User: What is the target, and where does the binder sit?

Target sequence: MDEKQRKKELKKQLQLEQQRKFEESLPMSREQFIHLFDELDGCLEEQGCNHTNTLTVRILDDMKVTNKEEVIEWLREHGGYCDCEVLWNVEECFE

Starting nanobody sequence: DVQLVESGGGLVQAGGSLRLSCAASGFTFSETVMYWGRQAPGKGREWVSGIWPKGGHTAYASSVKGRFTISRDNAKNTLYLQMNNLKPEDTALYYCARQITYEVGRYSRRRKHWGQGTQVTVSS

Folding the sequences together gives this model.
Amino acid sequence: MDEKQRKKELKKQLQLEQQRKFEESLPMSREQFIHLFDELDGCLEEQGCNHTNTLTVRILDDMKVTNKEEVIEWLREHGGYCDCEVLWNVEECFE
Amino acid sequence: DVQLVESGGGLVQAGGSLRLSCAASGFTFSETVMYWGRQAPGKGREWVSGIWPKGGHTAYASSVKGRFTISRDNAKNTLYLQMNNLKPEDTALYYCARQITYEVGRYSRRRKHWGQGTQVTVSS
């Protein structure tokens, strides 16, 4: 196996491991995250972002998420410190 | 035939300013959410700013709030990023993007379609 092919295979293995860890880290279901992103999109289009996570907290409450603080911390770990970052930084992780 | 062509990058001293432009074609610009993103050497691409087509609302990553301003001119199909008080950590390849929205069941999914980028280098 030449060096170029070895680097390509190593990169693939690292990507698969990162994807697995991401899935295992999720504090709620993918459907719940998709719902959150959809609600944020509508709210932010109407109101804009005040650079807080107020809309995210409200939406999680409306969804009756019981581990809200764990979800909020997970969002921050993935670049979602405010409502607009949750929508436009964190949703990208779910591709 | 969708095209996103960024321009206005260059070399600038720390504390300086640059204005980036993105010429768009092949889609209905005035109805599309638009973004700026950036990628520093050895790092992943990160979202920088976004602008909604209606209402005039804008949003910014925490690292650029207060320094960068996104705007659009729907008559010219052009997106702008005014970058003030630039820092060496702002050095990156800057991309514009359009939102692509599609339906999955009863929900929407949002994806970004990126341009080729324009280089911004901020020297200390």

Expert: The target is a bacterial DUF2695 domain-containing protein. Its site is mostly helical and rich in acidic residues, with hydrophobic ones such as Leu44 and Trp88 among them. Nothing here is measured in a lab: structures and outcomes alike are computed. Numbering is sequential along each chain, not by an antibody scheme.

User: What does the nanobody swap p.Gly55Lys do?

Expert: Gly55, in CDR2, has no lasting target contact. The mutant outperforms the start in silico and becomes the working design. Lys55 forms a salt bridge with target Glu46, and this charge pairing probably explains the gain.

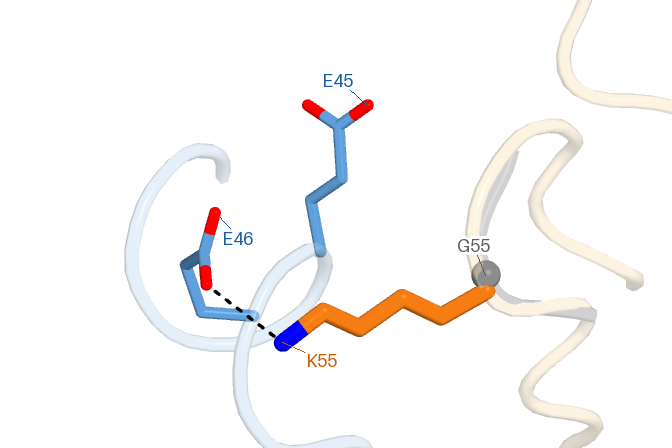
The p.Gly55Lys swap, old residue gray and new orange, with target Glu45 and Glu46 in blue. Only one of the repeated predictions is pictured each time, with dashes for its possible hydrogen bonds; only those that persist from model to model count as bonds in the text.

User: And p.Arg110Lys, in CDR3?

Expert: Arg110 lies against target Phe37 and Leu87 and pairs with Asp38, Asp41 and Glu91. The swap is predicted to impair binding and is dropped. Of those salt bridges, lysine keeps only Asp38, suggesting that its amine cannot span the acids as arginine's broad guanidinium does.

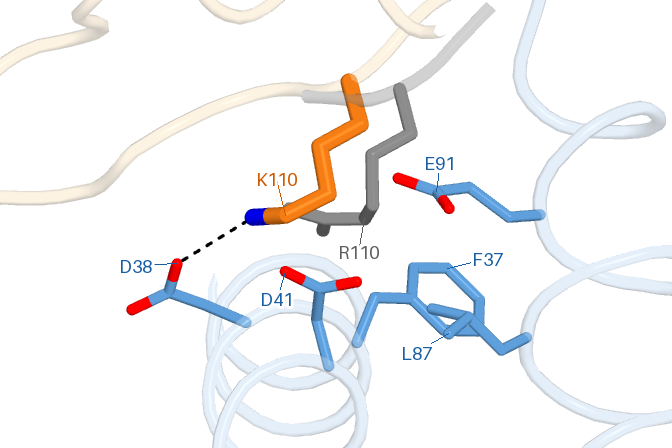
The p.Arg110Lys swap beside target Asp38, Asp41 and Glu91.

User: What about combining p.Lys55Asp, p.Ser108Ala, p.Arg109Leu and p.Arg110Glu?

Expert: Lys55 and Arg110 pair with target acids, while Ser108 and Arg109 make backbone-mediated hydrogen bonds with target Asp38 and Phe94, respectively. This mutant is a far poorer predicted binder and is discarded. It cannot be placed reliably, so its contacts are unknown, though repulsion between acids is plausible.

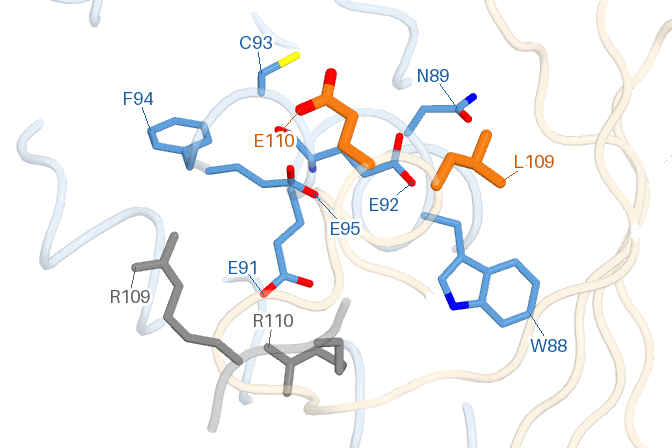
The p.Arg110Glu and p.Arg109Leu swaps, overlaid on the earlier pose near target Glu91 and Phe94.

User: How do p.Tyr35Phe, p.Lys55Pro, p.Ala59Val and p.Ser108Thr fare together?

Expert: Tyr35 in CDR1 and Ala59 in CDR2 touch target Trp88, with Ala59 also meeting Cys84; Lys55 and Ser108 hold target Glu46 and Asp38. The mutant underperforms heavily in silico, so the working design stands. Val59 additionally reaches target Cys49 and His51, but the Glu46 salt bridge and the hydrogen bonds from binder positions 35 and 108 vanish. Those losses may matter, though no swap can be singled out.

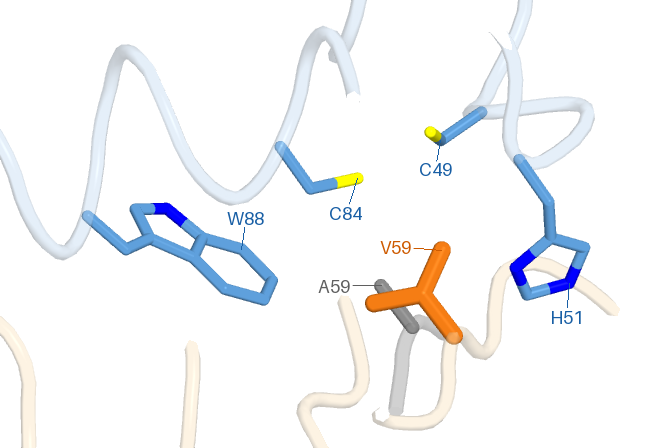
The p.Ala59Val swap among target Cys49, His51, Cys84 and Trp88.

User: What happens with p.Trp52Leu?

Expert: Trp52, in CDR2, rests against target Leu44, Glu45 and Trp88. Leucine makes a poorer predicted binder and is not kept. It touches only Trp88, so it seems too small to cover this patch.

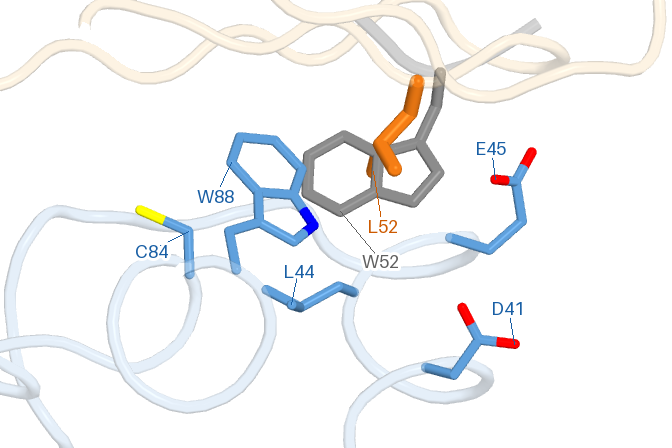
The p.Trp52Leu swap facing target Leu44, Glu45 and Trp88.

User: And p.Trp52Phe?

Expert: This replaces the same tryptophan on the same patch. It is predicted to improve binding and joins Lys55 in the working design. Phe52 retains target Leu44, Glu45 and Trp88. Binder Lys54 gains a backbone hydrogen bond to target Glu45, and binder Val33 meets target Trp88, although binder Tyr35 loses its hydrogen bond there. A compact aromatic ring may cover the patch while letting its neighbours settle closer.

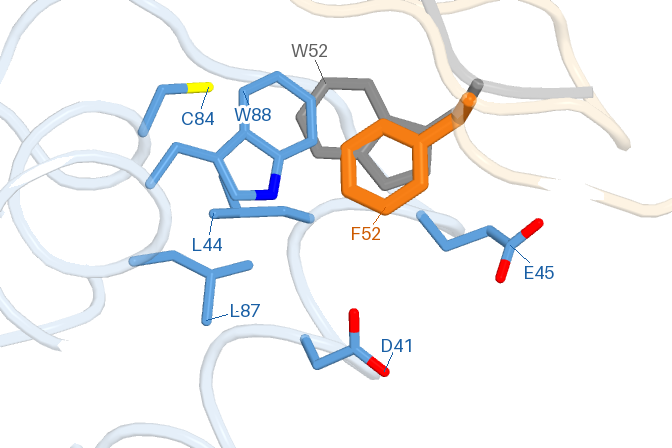
The p.Trp52Phe swap with target Leu44, Glu45 and Trp88.

User: What of p.Tyr35Asp, p.Phe52His, p.Ser108Lys and p.Arg110Gln?

Expert: Tyr35 and Phe52 contact target Trp88, Ser108 bonds to target Asp38, and Arg110 bridges Asp38 and Glu91. The set is predicted to impair binding severely and is rejected. No dependable arrangement emerges; losing both hydrophobic packing and arginine's charge could be why.

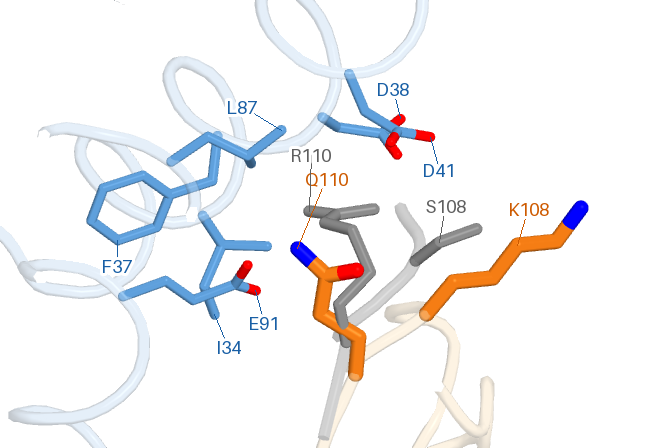
The p.Arg110Gln and p.Ser108Lys swaps, superimposed on the earlier pose by target Asp38 and Glu91.

User: How does p.His57Arg do?

Expert: His57, in CDR2, lies along target Gln47 and Gly48 and hydrogen-bonds to the Glu46 backbone. The mutant underperforms in silico, so histidine stays. Arg57 keeps those partners and adds a bond to the target's Glu45 backbone, while binder Lys55 stops packing against Glu46. Arginine may crowd the lysine, but the contacts give no clear explanation.

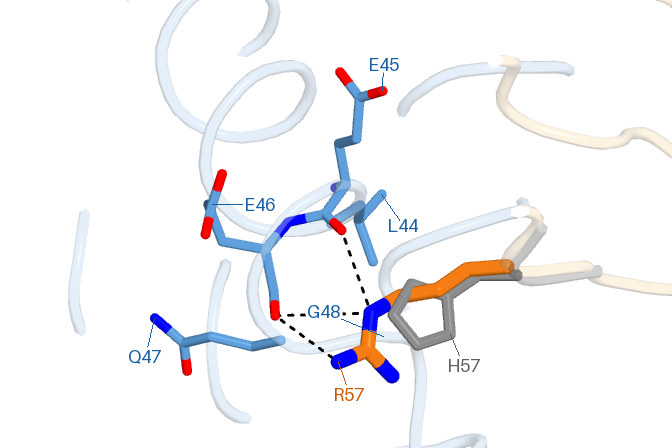
The p.His57Arg swap alongside target Glu45, Glu46, Gln47 and Gly48.

User: What about p.Arg110Leu?

Expert: Arg110 bridges target Asp38 and Glu91 while touching Phe37, Asp41 and Leu87. The result is a much poorer predicted binder, and arginine remains. Leu110 reaches only Asp41 and Leu87. A nonpolar side chain cannot pair with the acids, and new polar contacts from binder Gln99 and Lys112 apparently fail to compensate.

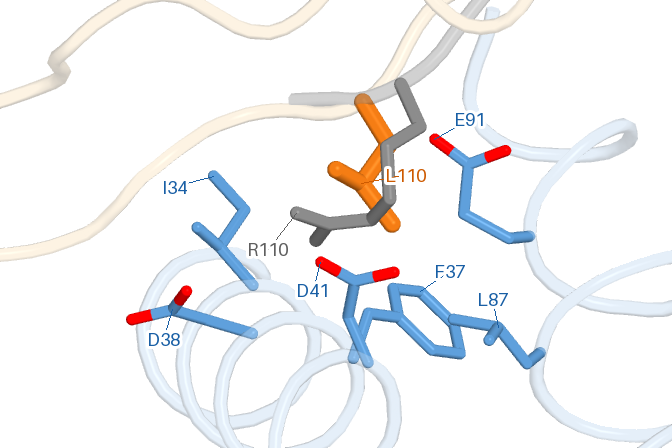
The p.Arg110Leu swap amid target Asp38, Asp41, Leu87 and Glu91.

User: And p.Gln99Tyr?

Expert: Gln99, in CDR3, only grazes target Asp41 and Trp88. In silico, the mutant underperforms by a wide margin and is set aside. Tyr99 presses against target Leu87 and Trp88, but binder Trp47 and Tyr107 lose contact with target Asn89 and Asp38, respectively. The bulky ring may wedge the surfaces apart.

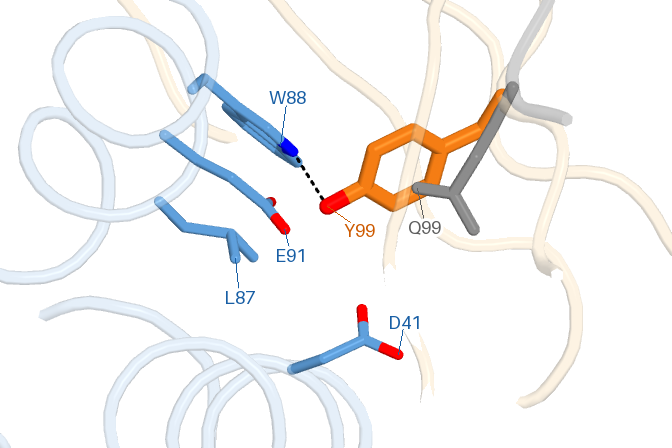
The p.Gln99Tyr swap near target Leu87 and Trp88.

User: What does p.Pro53Ala do?

Expert: Pro53, in CDR2, just brushes target Glu45. Predicted binding is essentially unchanged, and proline stays. Alanine makes the same faint contact, suggesting this side chain contributes little.

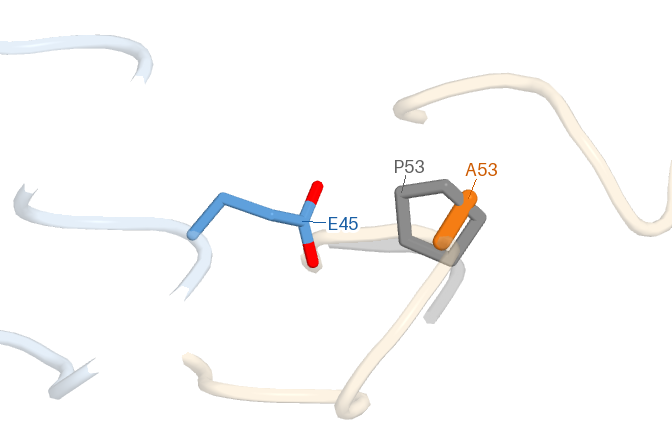
The p.Pro53Ala swap next to target Glu45.

User: How about p.Tyr35Arg, p.Phe52Asp, p.Arg109Leu and p.Arg110Gln?

Expert: Both aromatics touch target Trp88, Arg109 bonds to the target's Phe94 backbone, and Arg110 sits among the acids. The mutant greatly underperforms in silico and is not carried forward. Its position on the target is uncertain. Putting charges on the hydrophobic patch while removing salt bridges is a possible cause.

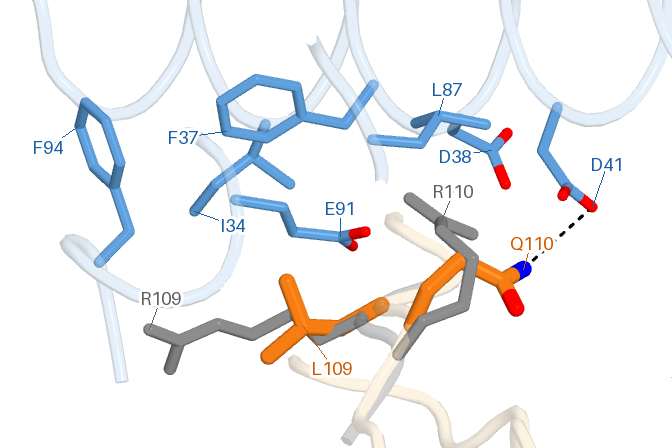
The p.Arg110Gln and p.Arg109Leu swaps with target Asp38, Glu91 and Phe94.

User: And p.Arg109Lys alone?

Expert: Besides bonding to target Phe94, Arg109 lies near the like charge of target Arg30. The mutant performs about equally in silico, leaving the working design as it is. Lys109 pairs with target Glu95 instead, perhaps an even trade.

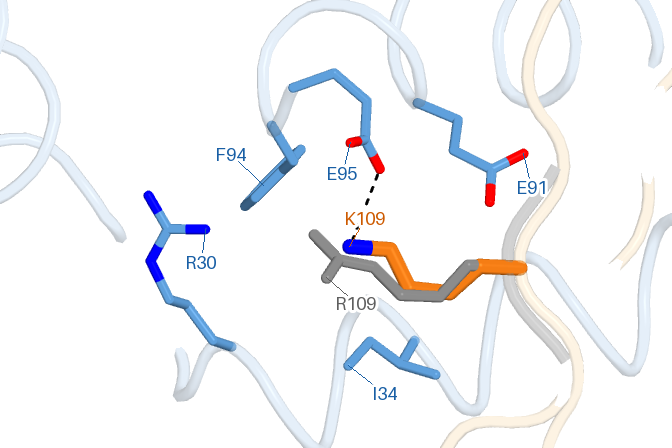
The p.Arg109Lys swap near target Arg30, Phe94 and Glu95.

User: What comes of p.Tyr35Trp, p.Lys55Ser, p.Tyr107Asn and p.Arg111Asp?

Expert: Tyr35 meets target Trp88 and Lys55 pairs with target Glu46. In CDR3, Tyr107 covers target Ile34, His35 and Asp38, and Arg111 touches target Glu95. Together the swaps are predicted to impair binding sharply, and none is kept. Trp35 still meets Trp88, but Ser55 trades the salt bridge for hydrogen bonds to target Glu45, Asn107 retains only Ile34, and Asp111 brings negative charge near Glu95. Any of these could contribute.

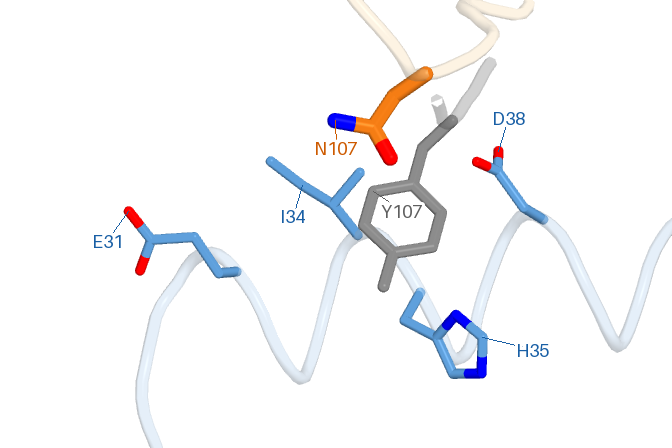
The p.Tyr107Asn swap opposite target Ile34, His35 and Asp38.

User: What about p.Val33Thr, p.Ser108Asn, p.Arg109Gln and p.Lys112Arg?

Expert: Val33, in CDR1, touches target Trp88; Ser108 and Arg109 bond to target Asp38 and Phe94; and Lys112, in CDR3, engages target Glu92 and the Trp88 backbone. This mutant is a better predicted binder and becomes the working design. Thr33, Asn108 and Arg112 preserve their predecessors' contacts. Gln109 leaves Phe94 for target Ile34, and binder Tyr107 gains a hydrogen bond to target His35. Relief of repulsion near target Arg30 might help, but Lys109 also avoids that charge without a gain, so the credit belongs to the set.

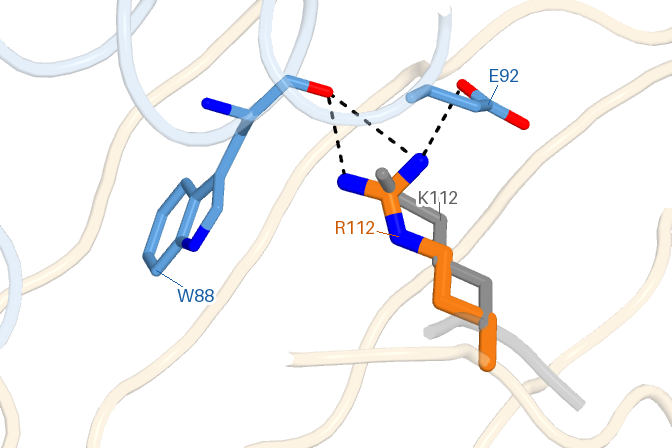
The p.Lys112Arg swap beside target Trp88 and Glu92.

User: How does p.Arg110Lys fare in this background?

Expert: Here Arg110 bridges target Asp38 and Glu91 and bonds to the Phe37 backbone. Lysine again underperforms in silico and is dropped. It pairs with target Asp38 and Asp41 but loses Glu91 and Phe37, consistent with a need for arginine's reach.

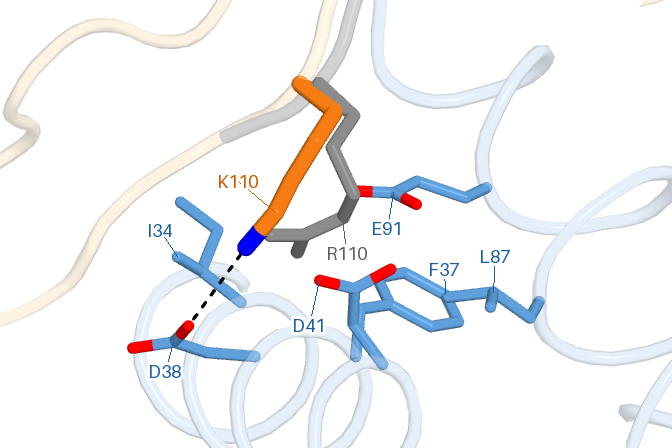
The p.Arg110Lys swap among target Phe37, Asp38, Asp41 and Glu91.

User: Which design is best overall?

Expert: The one carrying p.Val33Thr, p.Trp52Phe, p.Gly55Lys, p.Ser108Asn, p.Arg109Gln and p.Lys112Arg. It is a far better predicted binder than the start, with a confidently modelled interface.

Its sequence: DVQLVESGGGLVQAGGSLRLSCAASGFTFSETTMYWGRQAPGKGREWVSGIFPKKGHTAYASSVKGRFTISRDNAKNTLYLQMNNLKPEDTALYYCARQITYEVGRYNQRRRHWGQGTQVTVSS

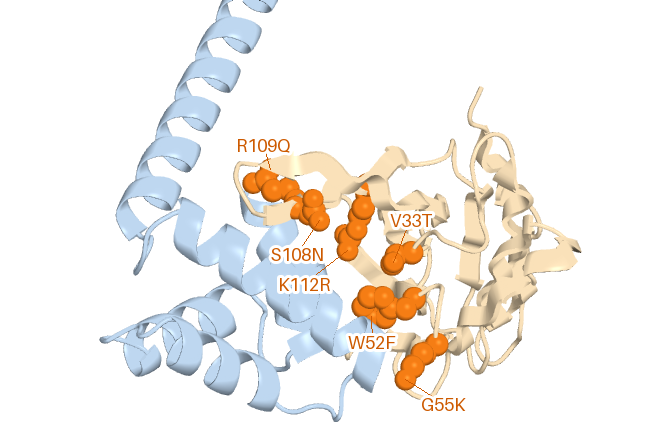
The final complex, target pale blue and binder pale orange, with side chains changed from the start as orange spheres.

User: What does this target want from a binder?

Expert: The predictions favor well-placed positive charges: arginine at binder position 110 spanning target Asp38 and Glu91, lysine at 55 facing target Glu46, and a basic residue at 112 by target Glu92. They also favor a hydrophobic ring at binder position 52, preferably phenylalanine, over target Leu44 and Trp88. The best design keeps Tyr35 against target Trp88 and Tyr107 against target Ile34 and His35, though neither tyrosine is tested alone. Binder positions 53 and 109 tolerate some change.

The predictions disfavor lysine or leucine at 110, leucine at 52, tyrosine at 99 and arginine at 57. Every mutant that adds an acid also does far worse in silico, though always alongside other swaps. Extra contacts appear to help only when the existing interface can accommodate them.